# Side-chain swaps in a minibinder against a DUF222 domain-containing protein

The target is a DUF222 domain-containing protein from Alphaproteobacteria, possibly a single domain of it. The site is almost entirely helical, with hydrophobic and charged side chains.

Target sequence: MRELDENLSPAERQEREALAAAFREVFSLPSGKRMLFWMLEQCAIYREAFAGEAVSATHYTLGLQGAGRKLIAKLDEIDQRFYPSLLLEIATIKAIDREVATNKRSEDDDVDA

Starting binder, 85 residues: MSLKKFLKNLKYIYKLLNFFAKSFLEDGFITEEDYKEFKKELKKELKKRSIKKPSKNDEEQVKFEKSLFKFFLKFLKKVVKKRGQ

Structure prediction before any mutation:
Amino acid sequence: MRELDENLSPAERQEREALAAAFREVFSLPSGKRMLFWMLEQCAIYREAFAGEAVSATHYTLGLQGAGRKLIAKLDEIDQRFYPSLLLEIATIKAIDREVATNKRSEDDDVDA
Amino acid sequence: MSLKKFLKNLKYIYKLLNFFAKSFLEDGFITEEDYKEFKKELKKELKKRSIKKPSKNDEEQVKFEKSLFKFFLKFLKKVVKKRGQ
């Protein structure tokens, strides 16, 4: 443990806050959320949960999974609502996709309205 | 998109890519020398790309960001494979 290192200089404290601010700003942008979700997909985090097939145990794949888990942990550290809001956005996209698929025989309910 | 917003997005991508590379370093999949080389190449590539025309819309910007991220994920993949031998 590096408690002496955590006895931070003003410059070190500022740098930690700048990183947190950068993540908050990325997360506040619609394109930022889409990019973060895409990154997590590349990390095989959702793929393992969705596909049911184990990702190859190569060192690269393990590195991606580690990075994805650390990304989620960093989001939780900054604001506990960030990761749930990302998942909610994904669930919303999936719900829309299901409605579109269901309504392809729709008799165009939107047209009737 | 404005030039100011475009340059701001490049700064965010830089921080995100460094976060990923640092994770690989922390987990022992790349060396400190590999991490320094990654940062050097990332800075060079972002500088080259910063003189390009800003993206027209968010969809185009996301495509640009993904291509940059894929480029550097391939860099990490090559280095990790090399170290796995």
């Amino acid at each position: 443990m590096r408690e002496l290192d955590e006895n931070l200089s003003p410059a070190e404290r500022q740098e930690r806050e700048a990183l947190a601010a950068a993540f908050r700003e990325v997360f506040s942008l619609p394109s930022g959320k889409r990019m973060l979700f895409w990154m997590l997909e590349q990390c095989a985090i959702y793929r393992e949960a969705f596909a049911g097939e184990a990702v190859s145990a190569t060192h690269y794949t393990l590195g991606l999974q580690g990075a994805g888990r650390k990304l989620i942990a960093k989001l939780d550290e900054i604001d506990q609502r960030f990761y749930p809001s990302l998942l909610l956005e994904i669930a919303t996209i999936k719900a829309i996709d299901r409605e579109v698929a269901t309504n392809k025989r729709s008799e165009d309910d939107d047209v009737d309205a | 998109m404005s030039l100011k917003k475009f340059l701001k997005n490049l700064k965010y991508i830089y921080k995100l890519l460094n976060f990923f590379a640092k994770s690989f370093l922390e987990d022992g999949f790349i060396t400190e020398e590999d991490y320094k080389e990654f940062k050097k190449e990332l800075k060079k590539e972002l500088k080259k790309r910063s003189i390009k025309k800003p993206s027209k819309n968010d969809e185009e910007q996301v495509k640009f960001e993904k291509s940059l991220f894929k480029f550097f994920l391939k860099f990490l993949k090559k280095v990790v494979k090399k170290r796995g031998q």

The binder meets the site with helix 1, the following loop and helix 3. Each round makes several swaps in the incumbent, the best binder so far, and is compared with it. Every structure and binding effect here is computed, not measured.

## Round 1: tyrosine 12 to arginine, phenylalanine 19 to tyrosine, serine 23 to glutamate

The variant is far less likely to bind, by the model, and cannot be placed reliably. In the incumbent's helix 1, Tyr12 touches target Val26 and Leu29, Phe19 lies against target Lys70, Leu71 and Lys74, and Ser23 hydrogen-bonds to target Ala67 and Lys70. Glutamate may be too large for that close approach.

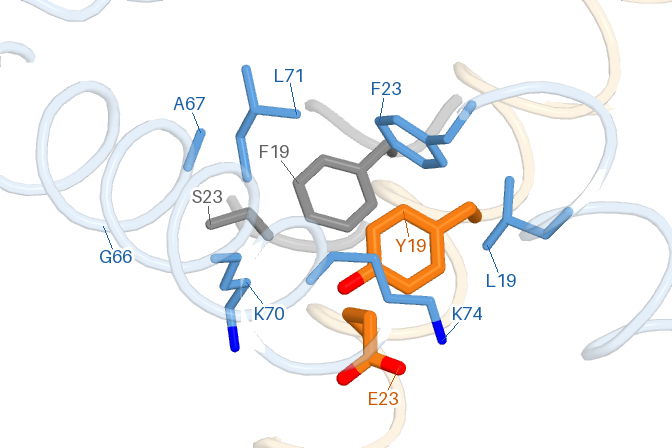
Phenylalanine 19 to tyrosine and serine 23 to glutamate near target Ala67, Lys70 and Leu71, with old side chains gray, new ones orange and target residues blue. Each close-up shows one of several predicted models, with close polar atoms joined by dashes; the description keeps to bonds found in a majority of the models.

## Round 2: lysine 15 to arginine, phenylalanine 20 to methionine, phenylalanine 24 to proline, lysine 70 to glutamate

These swaps are predicted to destabilize the complex greatly. Binder Arg15 gains a salt bridge to target Glu15, and Met20 keeps target Met39 and Ala67. However, Pro24 loses phenylalanine's contacts with target Tyr60, Gly63 and Leu64, and probably distorts helix 1. In helix 3, Glu70 only grazes target Trp38.

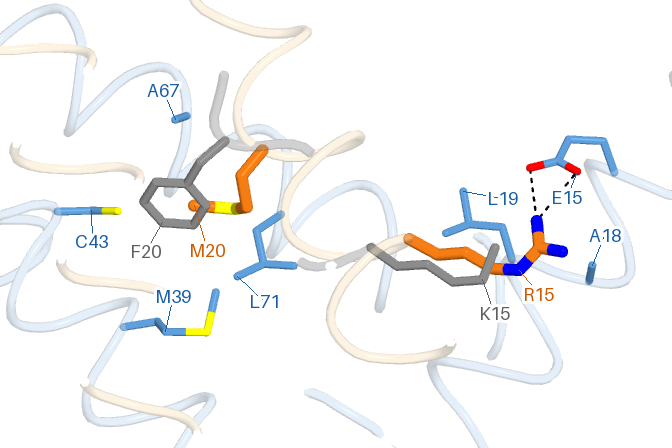
Phenylalanine 20 to methionine and lysine 15 to arginine, with target Glu15, Met39 and Ala67.

## Round 3: phenylalanine 19 to aspartate, lysine 70 to serine, lysine 77 to methionine

This design comes out far behind in the prediction, with no dependable pose. Aspartate might seem to suit the target's Lys70 and Lys74, but it cannot cover their hydrocarbon stems or Leu71 as a ring does. Serine also shortens the binder's reach toward target Trp38.

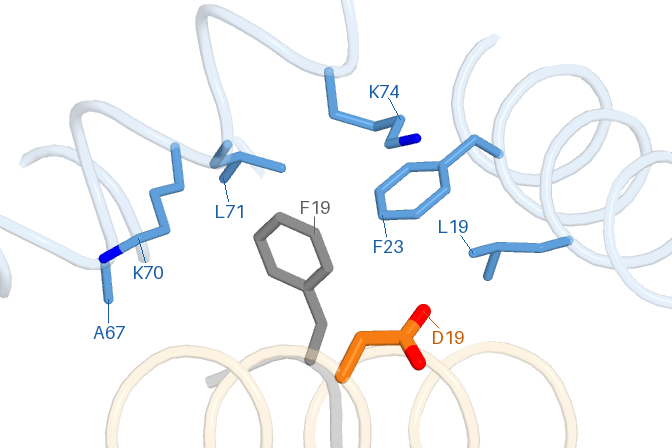
Phenylalanine 19 to aspartate, overlaid on the incumbent's pose near target Lys70, Leu71 and Lys74.

## Round 4: asparagine 9 to serine, phenylalanine 20 to isoleucine, glutamate 59 to isoleucine

The prediction is essentially unchanged, and the incumbent stays. Binder positions 9 and 59 had little contact to lose. Ile20 keeps target Ala67 but gives up Met39 and Cys43, while binder Glu26 gains a salt bridge to target Lys70. A smaller hydrophobic residue seems tolerable at 20.

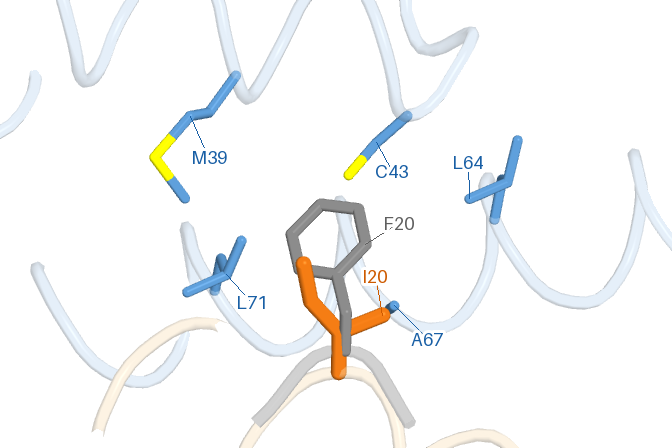
Phenylalanine 20 to isoleucine, with target Met39, Cys43 and Ala67.

## Round 5: asparagine 9 to glutamine, tyrosine 12 to valine, phenylalanine 19 to isoleucine, lysine 77 to leucine

A large destabilization is predicted, and the binder's position becomes uncertain. Helix 1 loses two rings, and Lys77, which rested on target Tyr60, is replaced. Hydrophobicity alone may not suffice at binder position 19, though that swap is not isolated.

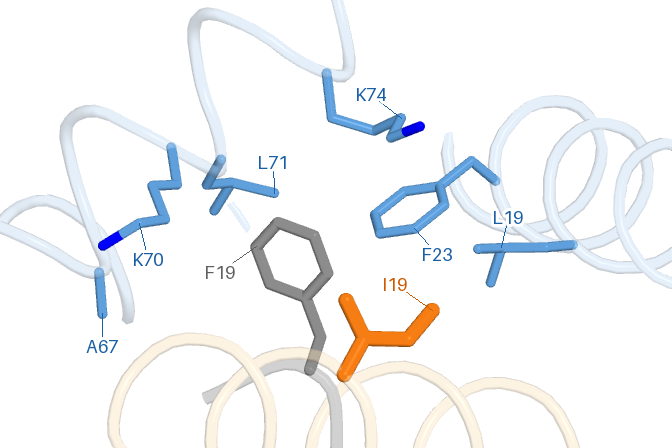
Phenylalanine 19 to isoleucine, overlaid on the incumbent's pose near target Leu19, Phe23 and Leu71.

## Round 6: tyrosine 12 to histidine, phenylalanine 20 to asparagine, serine 23 to tryptophan, glutamate 59 to asparagine

By the model, binding becomes much less likely, and no credible arrangement emerges. Binder Asn20 would put a polar amide against target Met39, Cys43 and Ala67. Trp23 probably cannot fit where serine approached the target's backbone.

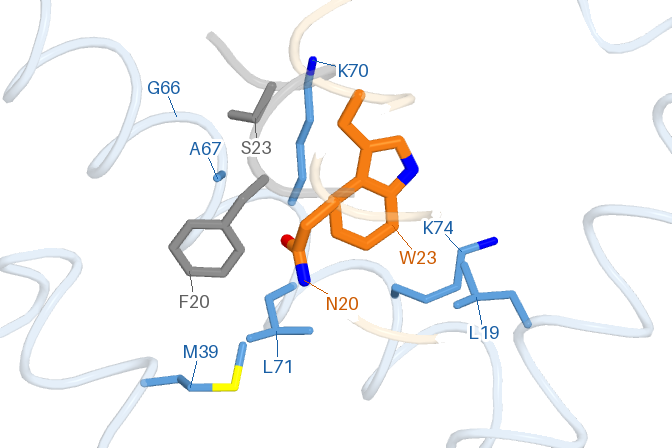
Serine 23 to tryptophan and phenylalanine 20 to asparagine, with target Met39, Ala67 and Lys70.

## Round 7: leucine 16 to glutamate, aspartate 58 to glutamate, leucine 73 to histidine

The variant falls far behind in the prediction and finds no settled pose. Binder Leu16 sat among target Phe23, Leu36 and Met39, where burying a charge should be costly. His73 adds polarity where the binder's backbone hydrogen-bonds to target Tyr60.

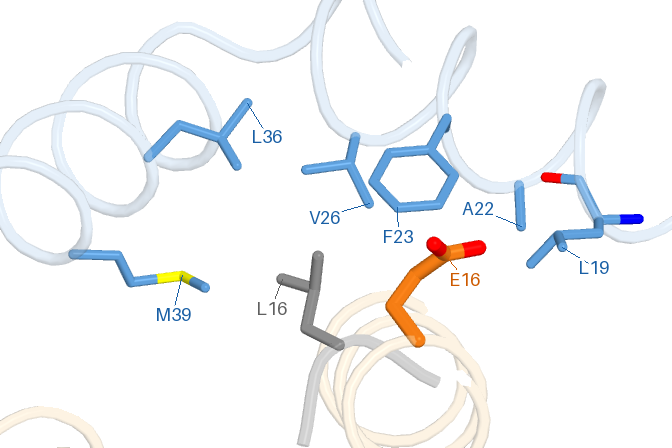
Leucine 16 to glutamate, overlaid on the incumbent's pose near target Phe23, Leu36 and Met39.

## Round 8: asparagine 9 to tyrosine, tyrosine 12 to lysine, lysine 77 to isoleucine

The set is predicted to destabilize the complex. Binder Tyr9 takes over target Val26 and Leu29, Lys12 turns to target Ala22 and Glu25, and Ile77 keeps target Tyr60. Binder Leu16 trades target Met39 for Ala22 and Val26. These exchanges do not clearly explain the loss.

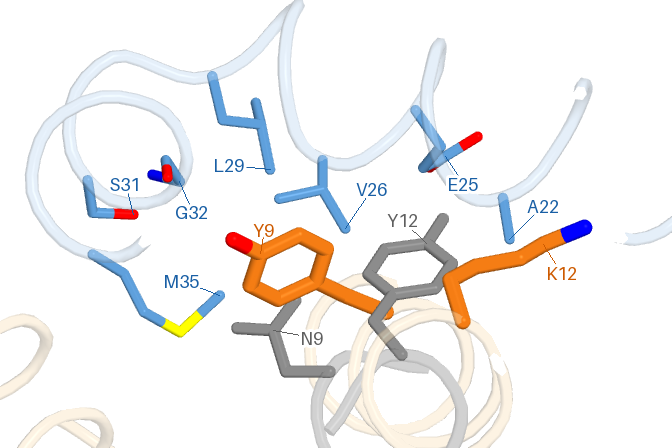
Tyrosine 12 to lysine and asparagine 9 to tyrosine, with target Glu25, Val26 and Leu29.

## Round 9: phenylalanine 20 to tyrosine, glutamate 26 to tyrosine, phenylalanine 29 to tyrosine, leucine 73 to isoleucine

This combination is much less likely to bind, by the model, which gives no trustworthy placement. Hydroxyls are added to two contacting rings: binder Phe20, beside target Met39, and the loop's Phe29, against target His59, Leu62 and Gly63. Either might lack room or a hydrogen-bond partner.

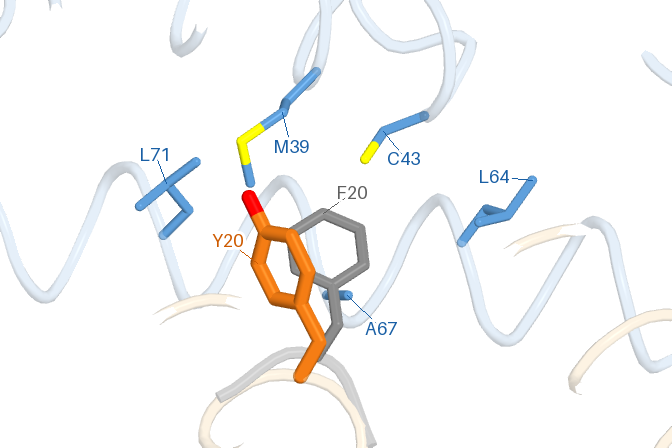
Phenylalanine 20 to tyrosine, overlaid on the incumbent's pose near target Met39, Cys43 and Ala67.

## Round 10: lysine 15 to leucine, leucine 16 to isoleucine, lysine 70 to leucine

The design comes out ahead in the prediction and becomes the incumbent, carrying all three swaps forward. Binder Leu15 meets target Ala18 and Leu19, where lysine touched Ala22. Ile16 retains target Phe23 and Met39, and Leu70 stays on target Trp38. Replacing charges with leucines plausibly suits these nonpolar surfaces. Binder Glu26 also gains a salt bridge to target Lys70.

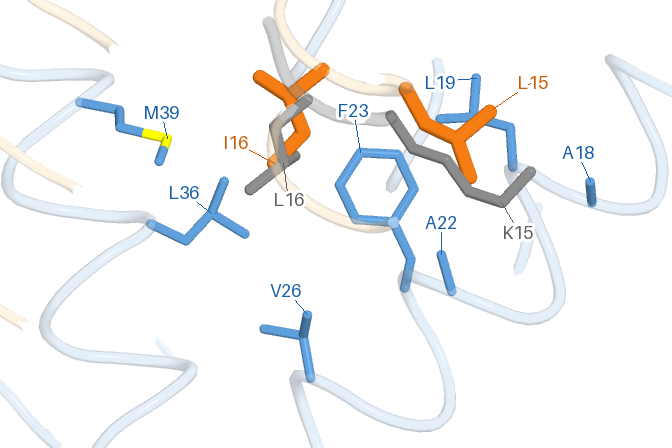
Leucine 16 to isoleucine and lysine 15 to leucine, with target Ala18, Leu19 and Phe23.

## Round 11: aspartate 58 to glutamate, valine 62 to lysine, leucine 73 to methionine

Binding is less likely, by the model. In helix 3, Lys62 brings positive charge near target Arg34, probably a repulsion. Met73 touches target Trp38, giving up leucine's contact with Leu64 and backbone hydrogen bond to Tyr60. Binder Glu58, like aspartate, makes no lasting contact.

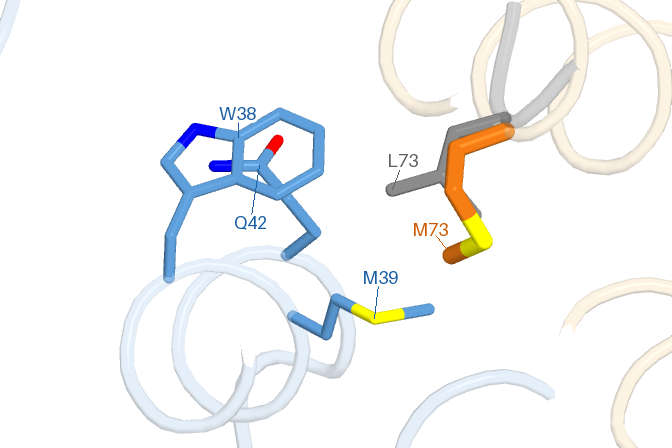
Leucine 73 to methionine near target Trp38, Met39 and Gln42, with the old binder overlaid on the new pose.

## Round 12: tyrosine 12 to arginine, serine 23 to phenylalanine, aspartate 27 to tyrosine, leucine 73 to phenylalanine

The complex is predicted to be greatly destabilized, and its geometry is unresolved. Binder Phe23 would crowd target Ala67, while Tyr27 cannot make aspartate's salt bridge to target Lys70. Phe73 adds further bulk beside target Leu64.

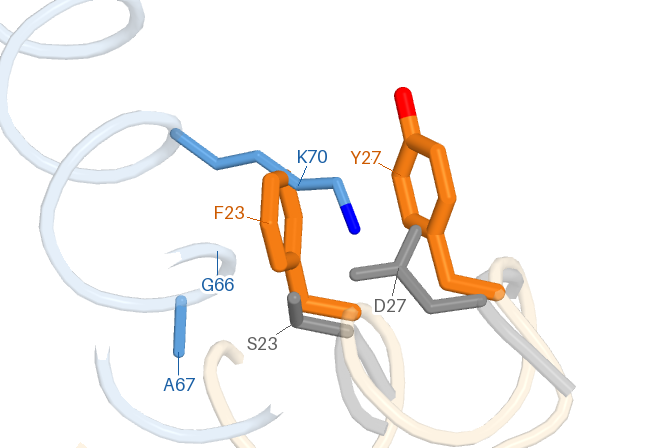
Serine 23 to phenylalanine and aspartate 27 to tyrosine, overlaid on the incumbent's pose near target Ala67 and Lys70.

## Round 13: isoleucine 16 to leucine, glutamate 26 to tyrosine, valine 62 to alanine, phenylalanine 69 to methionine

This one draws level in the prediction and is not kept. Binder Leu16 moves from target Phe23 and Met39 to Met35 and Leu36. Met69 preserves target Trp38 and Met39, exchanging Gln42 for Met35. Binder Tyr26 forfeits the salt bridge to target Lys70, suggesting that it is dispensable or compensated.

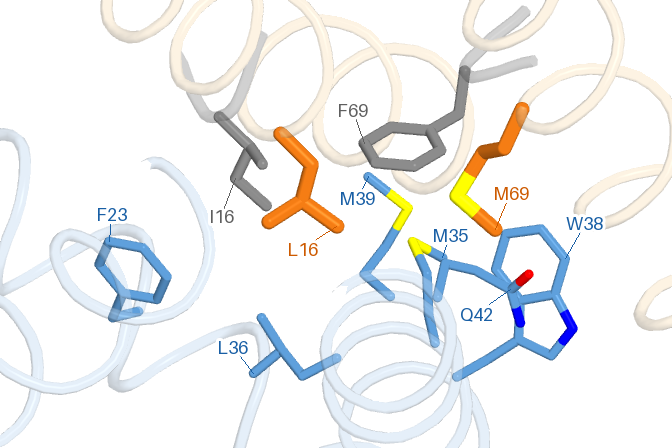
Phenylalanine 69 to methionine and isoleucine 16 to leucine, with target Met35, Trp38 and Met39.

## Round 14: phenylalanine 19 to serine, serine 23 to aspartate, phenylalanine 69 to valine, valine 80 to isoleucine

The prediction puts this variant far behind, in a shifted pose. Binder Ser19 keeps only target Leu19, losing Lys70, Leu71 and Lys74. Asp23 forms a salt bridge with target Lys74 but drops serine's hydrogen bonds. Val69 and Ile80 still touch the target, so the damage more likely lies in helix 1.

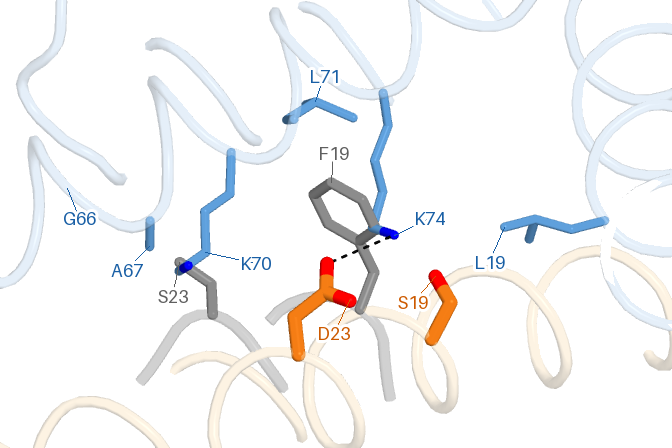
Phenylalanine 19 to serine and serine 23 to aspartate, with target Leu19, Lys70 and Lys74.

## Round 15: tyrosine 12 to glutamate, leucine 15 to valine, leucine 73 to glutamate, leucine 76 to lysine

The model finds binding far less likely and offers no reliable pose. Binder Glu73 would place a charge against target Leu64, and Val15 has less reach toward target Ala18 and Leu19. Glu12 would face target Glu25, tyrosine's hydrogen-bond partner, though its share of the loss is unknown.

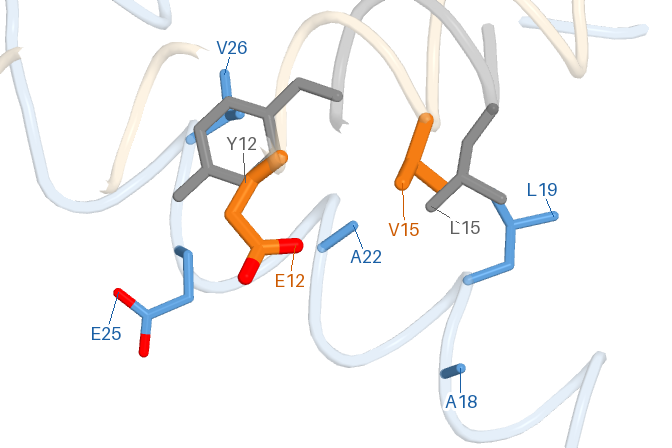
Tyrosine 12 to glutamate and leucine 15 to valine, overlaid on the incumbent's pose near target Leu19 and Glu25.

## Round 16: tyrosine 12 to phenylalanine, leucine 73 to valine, lysine 77 to tyrosine

These swaps come out behind in the prediction. Binder Phe12 loses the hydrogen bond to target Glu25 and lies against Phe23, Val26 and Met39. Val73 still touches target Tyr60 and Leu64 but lacks the backbone hydrogen bond, and Tyr77 keeps target Tyr60. The lost bonds may contribute.

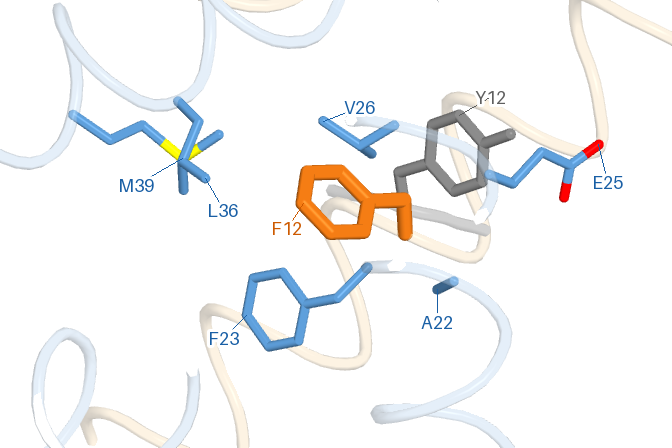
Tyrosine 12 to phenylalanine, with target Phe23, Glu25 and Val26.

## Round 17: tyrosine 12 to aspartate, glutamate 65 to aspartate, phenylalanine 69 to tryptophan

Predicted stability is about the same, so the incumbent remains. Binder Asp12 sits near the like charge of target Glu25, Asp65 keeps target Met35, and Trp69 covers target Met35, Trp38 and Met39. Either position 12 is forgiving or the larger ring at 69 offsets its cost.

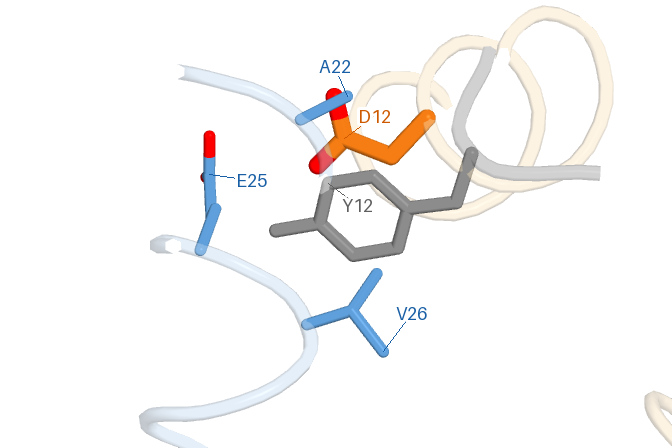
Tyrosine 12 to aspartate, with target Ala22, Glu25 and Val26.

## Round 18: tyrosine 12 to glutamine, phenylalanine 20 to tyrosine, glutamate 26 to asparagine

The trio is predicted to destabilize the complex markedly. Binder Tyr20 keeps target Cys43 and Ala67 but loses Leu64 and Leu71. Gln12 retains only target Ala22, and Asn26 loses the salt bridge to target Lys70. Since positions 12 and 26 have each changed without net loss, the new hydroxyl is the likeliest cause.

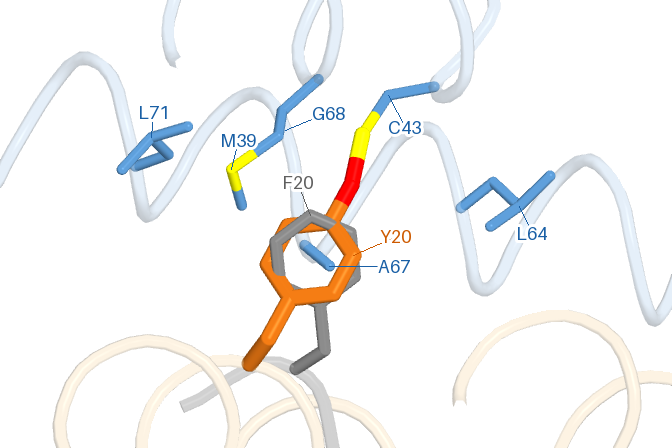
Phenylalanine 20 to tyrosine, with target Cys43, Leu64, Ala67 and Leu71.

## Round 19: serine 23 to alanine, aspartate 58 to glutamate, lysine 66 to methionine, leucine 76 to methionine

Together these are predicted to stabilize the complex, and all are kept. Binder Ala23 rests on target Ala67 without serine's hydrogen bonds, suggesting that small size matters more. Glu58 now reaches target Leu29 and hydrogen-bonds to Ser31, unlike in round 11. Met66 keeps target Met35 and Trp38 without lysine's charge, and Met76 settles on target Tyr60, which leucine only brushed. No single swap can take the credit.

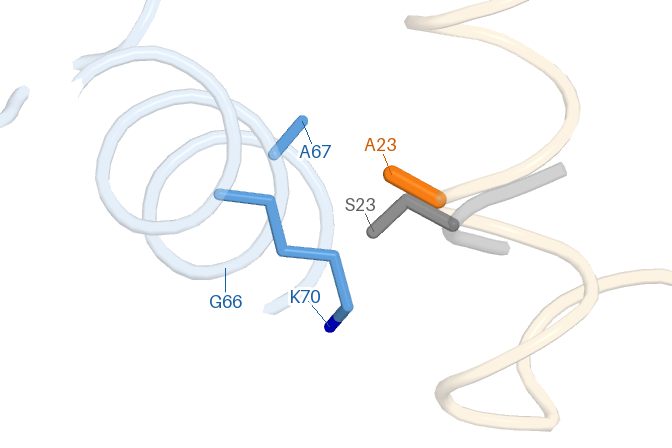
Serine 23 to alanine, with target Gly66, Ala67 and Lys70.

## The final design

The best design combines the swaps of rounds 10 and 19. It comes out ahead of the start in the prediction, with a confidently modelled interface.

Final binder: MSLKKFLKNLKYIYLILNFFAKAFLEDGFITEEDYKEFKKELKKELKKRSIKKPSKNEEEQVKFEMSLFLFFLKFMKKVVKKRGQ

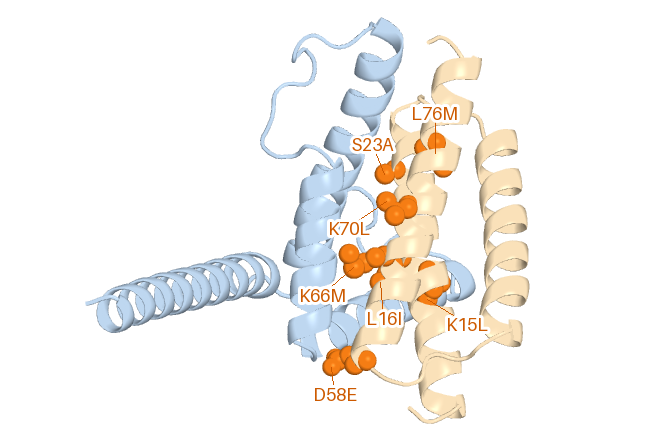
The final complex, with the target pale blue, the binder pale orange and side chains that differ from the start as orange spheres.

## What this target wants

The predictions favor a hydrophobic face on binder helix 1, though grouped swaps make each preference an inference. Binder Phe19 covers target Leu19, Phe23, Leu71 and the stems of Lys70 and Lys74, and every variant replacing it falls far behind. Positions 15 and 16 suit aliphatic side chains, 20 suits phenylalanine or isoleucine, and 23 suits alanine or serine against target Ala67. Binder Phe24 and Phe29 flank target Gly63, while Asp27 pairs with target Lys70.

On helix 3, the predictions favor nonpolar residues at 66, 69 and 70 around target Trp38, with phenylalanine, methionine or tryptophan tolerated at 69. Binder Leu73, Met76, Lys77 and Val80 surround target Tyr60, and no variant replacing Leu73 or Lys77 holds its ground. At the edge, binder Glu58 can hydrogen-bond to target Ser31.

On the binder, the predictions argue against charge at 16 or 73, polar groups at 20, anything larger than serine at 23, proline at 24, and positive charge at 62 beside target Arg34.